Design review: a minibinder for a pyruvate kinase C-terminal domain

The target was a pyruvate kinase C-terminal domain-containing protein from Pseudomonadota, and the binder was a 65-residue miniprotein. Every structure and binding outcome here was computed, and none was measured.

Target sequence: MSAAAIITYTTSGSTTLRASRGRPEVPILCLTESLVTARKLALAWGVQCVMAPDVINFSNMVGRACQIAKEFEYASPEQSVVITAGVPFGTPGTTNILRIAKID

Starting design: NPPPRNLPSITLTKETKPGTMIMFTESESGEEWTVWLLEKGRWRKLETVSASEVDEKILEYFKSL

Computed backbone of the complex, before any changes:
């Protein structure tokens, strides 16, 4: 089953730029707490940036990302999304988690 | 009525306001940004702001959200 969207959480933008470089056939939804990063990534290929500075842990981020993907109509119930992030949150340049989540 | 998806955009959301989002979309010329509100599944246009004001407006709307 292929993912309907790629969701990234990033402080510096590196995770999102890596995803954008591949020119995926699905949209990239980027969550960030940084206006500077959001402005930079808004210009990247295939990226929609969301400022969500109230995300505090990976579990919370996954829930927010799935909800936002549904609200953007990037994913529908029963479709899956790929979620990538670097933990601990706030560690720039790190991508070390990949999660597949199914939209309810 | 949805915002165009082919232009650079920045979206604001808060966990305490599920289903509500504010989206800023840049015009083709880059001189203006349009501000959109998503509420109860519907988008509507709130205003247009100049590119020089957009960062301040983003922070302002995020605080009010």

In the starting model, the binder's first strand paired with a target strand through backbone hydrogen bonds from Thr11 to target Cys49 and Met51, and from Thr13 to Met51. The binder's second strand lay against target Glu71 and Phe72, and its helix covered target Leu35. All replacements were made in the binder.

Round 1. Thr13→Val was predicted to weaken the binder's hold. Thr13 had packed on target Val50 and paired with Met51, but the variant had no reliable docked position. Valine is nearly the same shape, so losing the hydroxyl may have mattered, although the contacts did not show why.

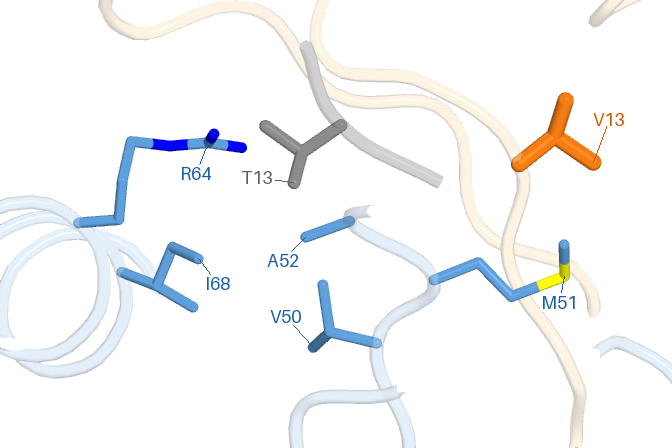
Thr13→Val laid onto the earlier pose near target Val50, Met51 and Ala52, with the old side chain gray, the new one orange and target residues blue. In every panel, a dashed line is a polar contact in that particular model; the discussion ignores those that don't recur across predictions.

Round 2. With Ser9→Gly + Leu59→Met, the target was predicted to be engaged worse than by the starting design. Ser9 had hydrogen-bonded to target Gln48 from the first strand, and Leu59 had packed on target Leu35 from the helix. The variant's placement was uncertain. Glycine can loosen a strand and methionine is more flexible than leucine, so either could have been responsible.

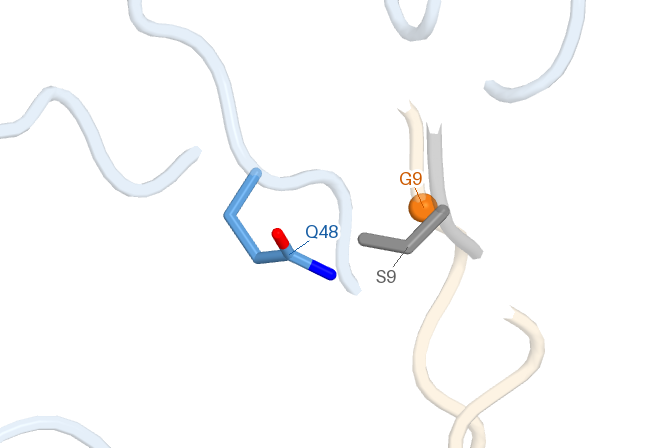
Ser9→Gly beside target Gln48.

Round 3. Modelled engagement by the Ile10→Glu variant waned. Ile10, in the first strand, had rested on target Ala38, Arg39 and Met51, and glutamate gave no dependable pose. Despite the nearby arginine, this largely nonpolar patch probably could not accommodate a charge.

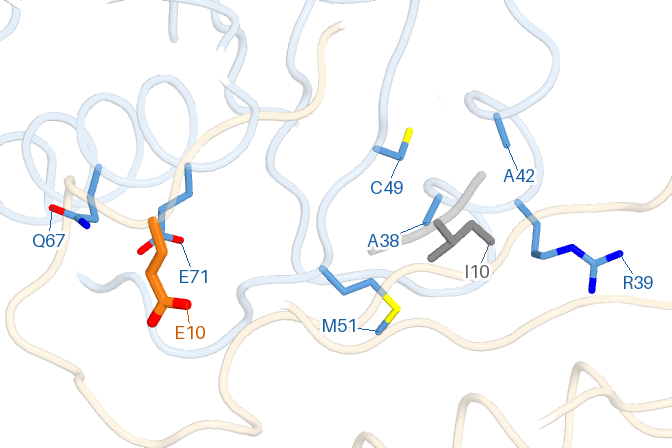
Ile10→Glu laid onto the earlier pose near target Ala38, Arg39 and Met51.

Round 4. Asp55→Thr + Ile58→Met was expected to bind worse than the starting design. Both original helix residues had packed on target Leu35, and Asp55 had also formed a salt bridge with target Arg39. The variant did not dock convincingly. Threonine cannot make that salt bridge, but its effect was not separated from the methionine's.

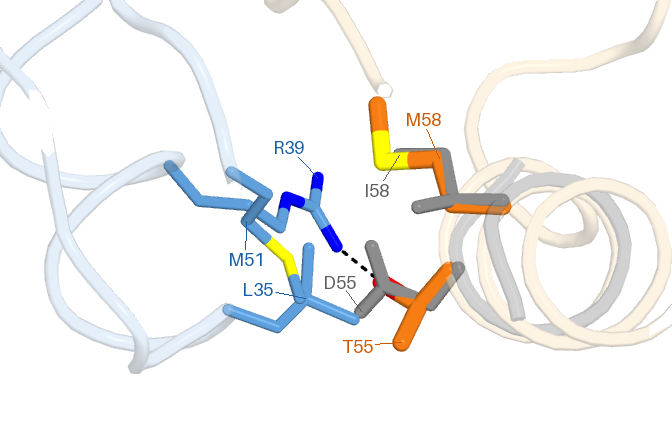
Asp55→Thr + Ile58→Met near target Leu35, Arg39 and Met51.

Round 5. Gly19→Asn + Ile58→Tyr was predicted to leave a poorer binder. The loop backbone at Gly19 had hydrogen-bonded to target Glu71, while Ile58 had met target Leu35. No trustworthy pose emerged. Asparagine might have disturbed the loop, or tyrosine might have fitted badly against the leucine.

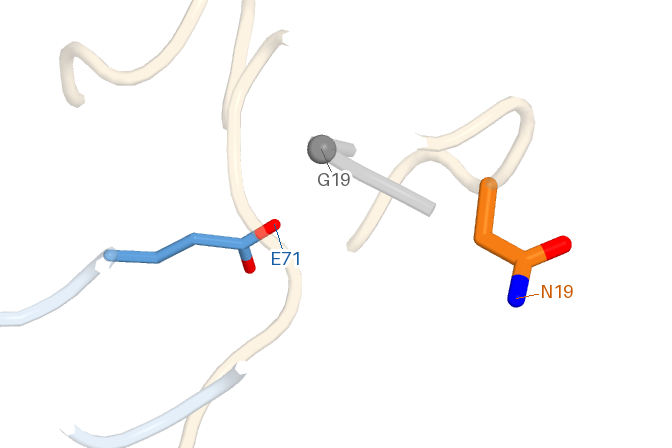
Gly19→Asn laid onto the earlier pose beside target Glu71.

Round 6. Ile10→Asn + Glu26→Ile was a setback for predicted binding. Ile10 had covered target Ala38, Arg39 and Met51, whereas Glu26, in the second strand, had only grazed target Leu43. The variant could not be placed with confidence. A polar residue at position 10 was the likelier cause, given round 3, though it was not isolated.

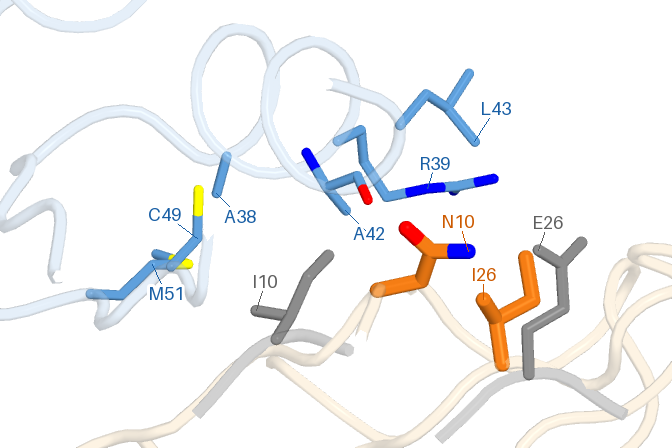
Ile10→Asn + Glu26→Ile laid onto the earlier pose near target Ala38, Arg39, Leu43 and Met51.

Round 7. Asp55→Pro made the binder less sticky toward the target in the model, and left its position unresolved. Proline removed the charge that had paired with target Arg39, and may have distorted the helix beside target Leu35. Together with round 4, this suggested that the acid was worth keeping.

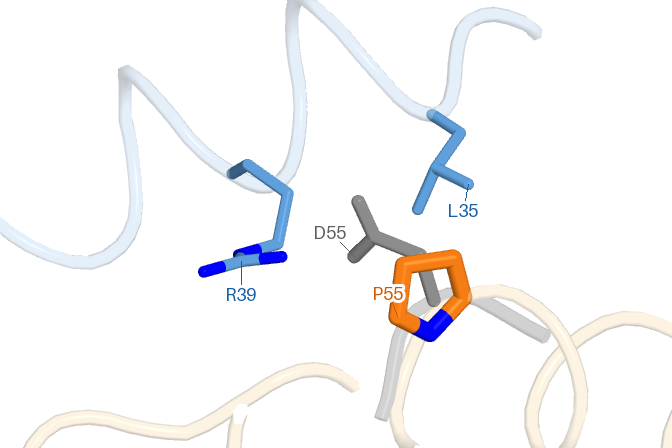
Asp55→Pro laid onto the earlier pose near target Leu35 and Arg39.

Round 8. With Met21→Gln + Met23→Glu, computed engagement fell below that of the starting design, which remained the best so far. Both second-strand methionines had packed on target Phe72, and Met21 also on Glu71. The polar pair found no settled pose, plausibly because it covered the aromatic ring poorly and brought a negative charge near Glu71.

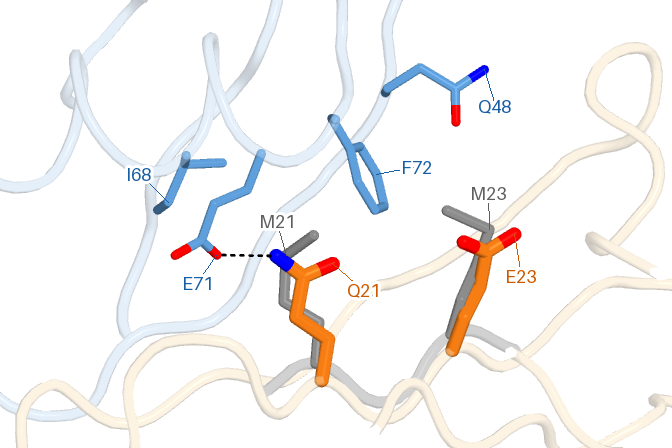
Met21→Gln + Met23→Glu near target Ile68, Glu71 and Phe72.

Round 9. Predicted engagement by the Leu7→Arg variant strengthened, and it became the best design so far. Leu7, in the loop before the first strand, had made no steady target contact, and arginine merely brushed target Gln48. Arginine may suit an exposed position better, but so faint a contact did not explain the gain.

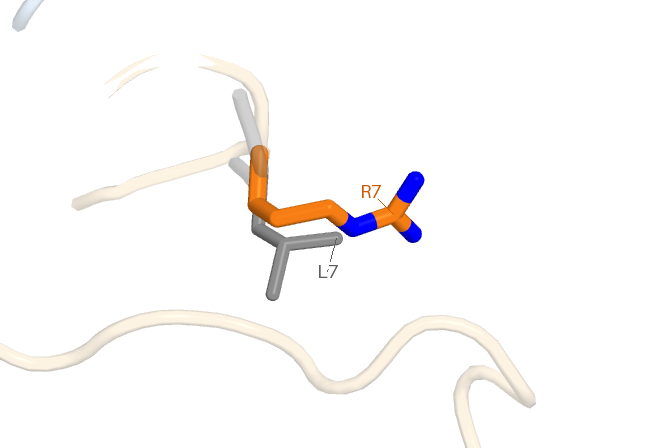
Leu7→Arg, with no target residue close enough to be drawn.

Round 10. Ile10→Glu, now on the Arg7 background, was predicted to bind far worse than the best design so far. Packing on target Ala38, Arg39 and Met51 again gave way to an uncertain pose. The repeat supported the inference that this site needs a nonpolar side chain.

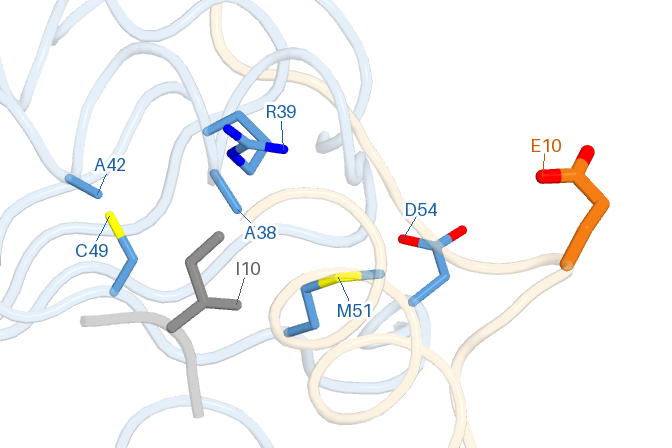
Ile10→Glu laid onto the earlier pose near target Ala38, Arg39, Ala42 and Met51.

Round 11. Thr13→Trp was predicted to make a far better binder, and was carried forward with Arg7. In the preceding model, Thr13 had paired with the backbone of target Met51 and packed on Ala52. Tryptophan kept both contacts, reached Gln67 and Ile68 on a target helix, and hydrogen-bonded to target Glu71. Binder Glu15 also gained a salt bridge with target Arg64. The indole probably suited this site by combining a broad packing surface with a hydrogen-bond donor, both of which the valine of round 1 lacked.

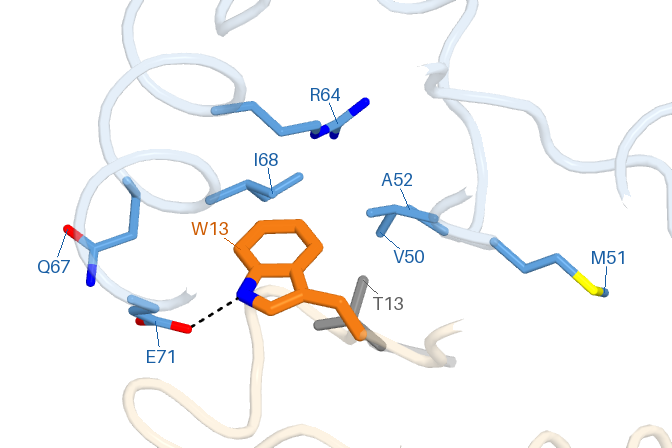
Thr13→Trp near target Met51, Ala52, Gln67, Ile68 and Glu71.

Round 12. Ile10→Val + Phe62→Met improved predicted binding, and both joined the best design so far. Valine kept contact with target Ala38 but gave up Arg39 and Met51. In the helix, methionine retained the phenylalanine's packing on target Met51 and Pro53 but lost Ala52. Binder Met21 also lost touch with target Ile68. These losses did not explain the improvement, and neither replacement could be credited alone, though both preserved nonpolar character.

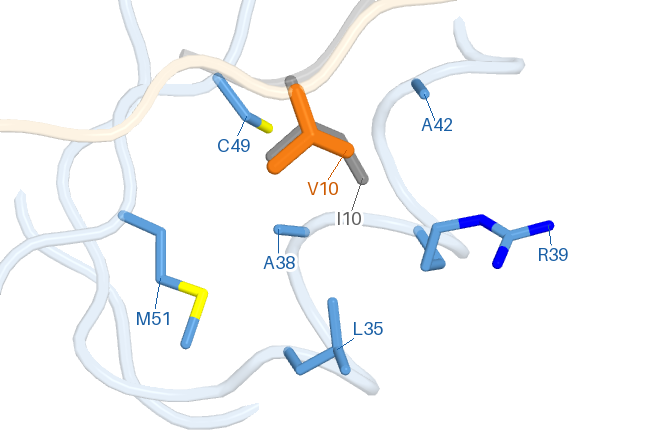
Ile10→Val near target Ala38, Arg39 and Met51.

Round 13. Trp33→Asp made the binder far less sticky in the prediction. Trp33, in the third strand, had only skimmed target Arg39, yet the variant had no credible pose. That contact could hardly account for the drop, so the tryptophan may have been supporting the binder's own fold.

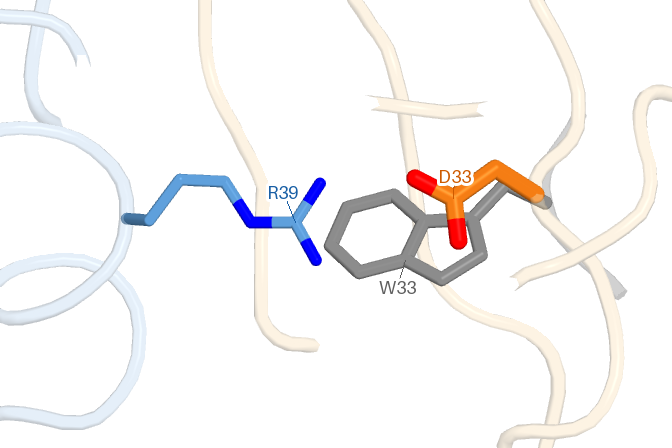
Trp33→Asp beside target Arg39.

Round 14. With Leu59→Ala, modelled engagement was far worse than for the best design so far. Leu59 had packed on target Leu35, and alanine, presumably too short, made no steady target contact. Elsewhere, binder Trp13 exchanged target Arg64 for Phe58, and binder Glu15 gained packing on both, without making up the loss.

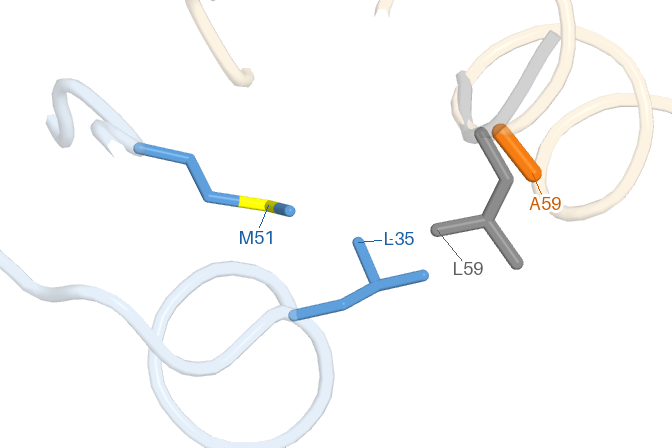
Leu59→Ala near target Leu35 and Met51.

Round 15. Computed engagement by the Arg5→Pro variant fell sharply. From the N-terminal loop, Arg5 had packed on target Phe72, hydrogen-bonded to its backbone and formed a salt bridge with target Glu73. Proline, short and uncharged, kept none of this, which likely outweighed new packing of binder Val10 on target Met51.

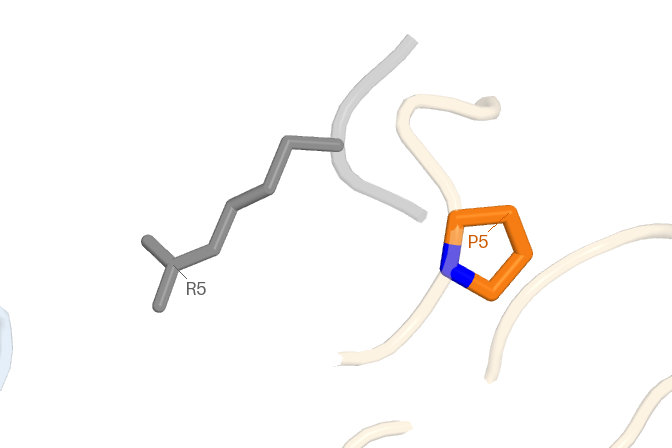
Arg5→Pro, with the old binder laid onto the new pose and no target residue close enough to be drawn.

Round 16. Leu12→Ile was expected to bind worse than the best design so far. Leu12, in the first strand, had packed on target Met51, which isoleucine scarcely reached, perhaps because it branches closer to the backbone. A new backbone hydrogen bond between binder Arg5 and target Gln48, and packing of binder Val10 on Met51, did not compensate.

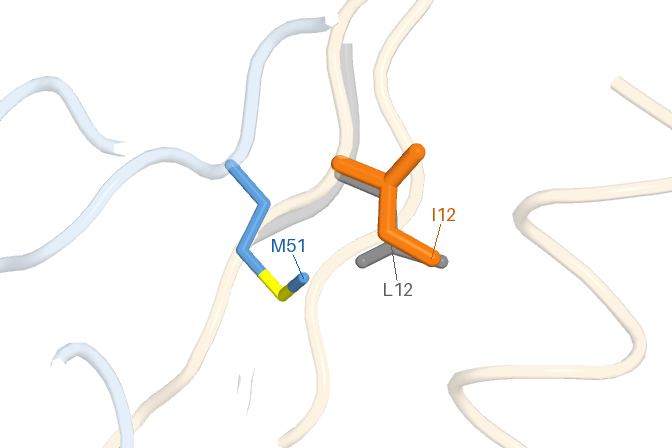
Leu12→Ile beside target Met51.

The best design overall came from round 12 and carried Leu7→Arg + Ile10→Val + Thr13→Trp + Phe62→Met. It had a confidently modelled interface and was predicted to bind far better than the start.

Final design: NPPPRNRPSVTLWKETKPGTMIMFTESESGEEWTVWLLEKGRWRKLETVSASEVDEKILEYMKSL

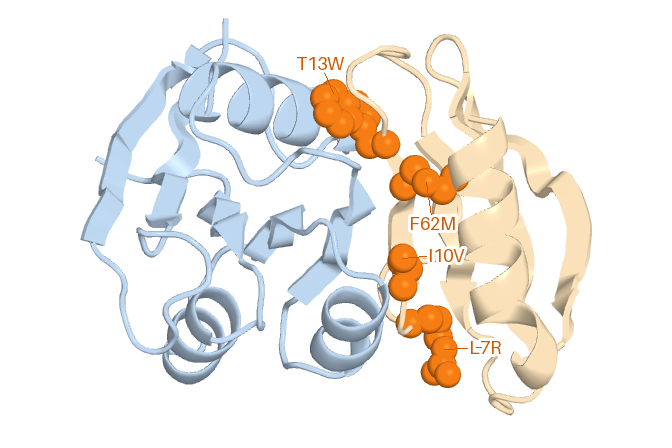
The final complex, with the target pale blue, the binder pale orange and side chains that differ from the start as orange spheres.

The predictions favored a binder strand paired with target Cys49 and Met51 through positions 11 and 13. Along it, they favored isoleucine or valine at 10 against target Ala38, leucine at 12 against Met51, and above all tryptophan at 13, which in the final model packed on target Arg64 and Ile68 and hydrogen-bonded to Glu71. Around the strand, the preferred design kept binder Met21 and Met23 over target Phe72, binder Ile58 and Leu59 over target Leu35, and binder Met62 on target Met51 and Pro53. Its charges were complementary, with binder Arg5, Glu15 and Asp55 meeting target Glu73, Arg64 and Arg39, respectively. Away from the main contacts, arginine was preferred to leucine at 7, and tryptophan to aspartate at 33. The predictions argued against polar residues on the nonpolar patches, proline in place of a salt-bridging residue, shortening Leu59, and assuming that similarly sized replacements at 12 or 13 are harmless.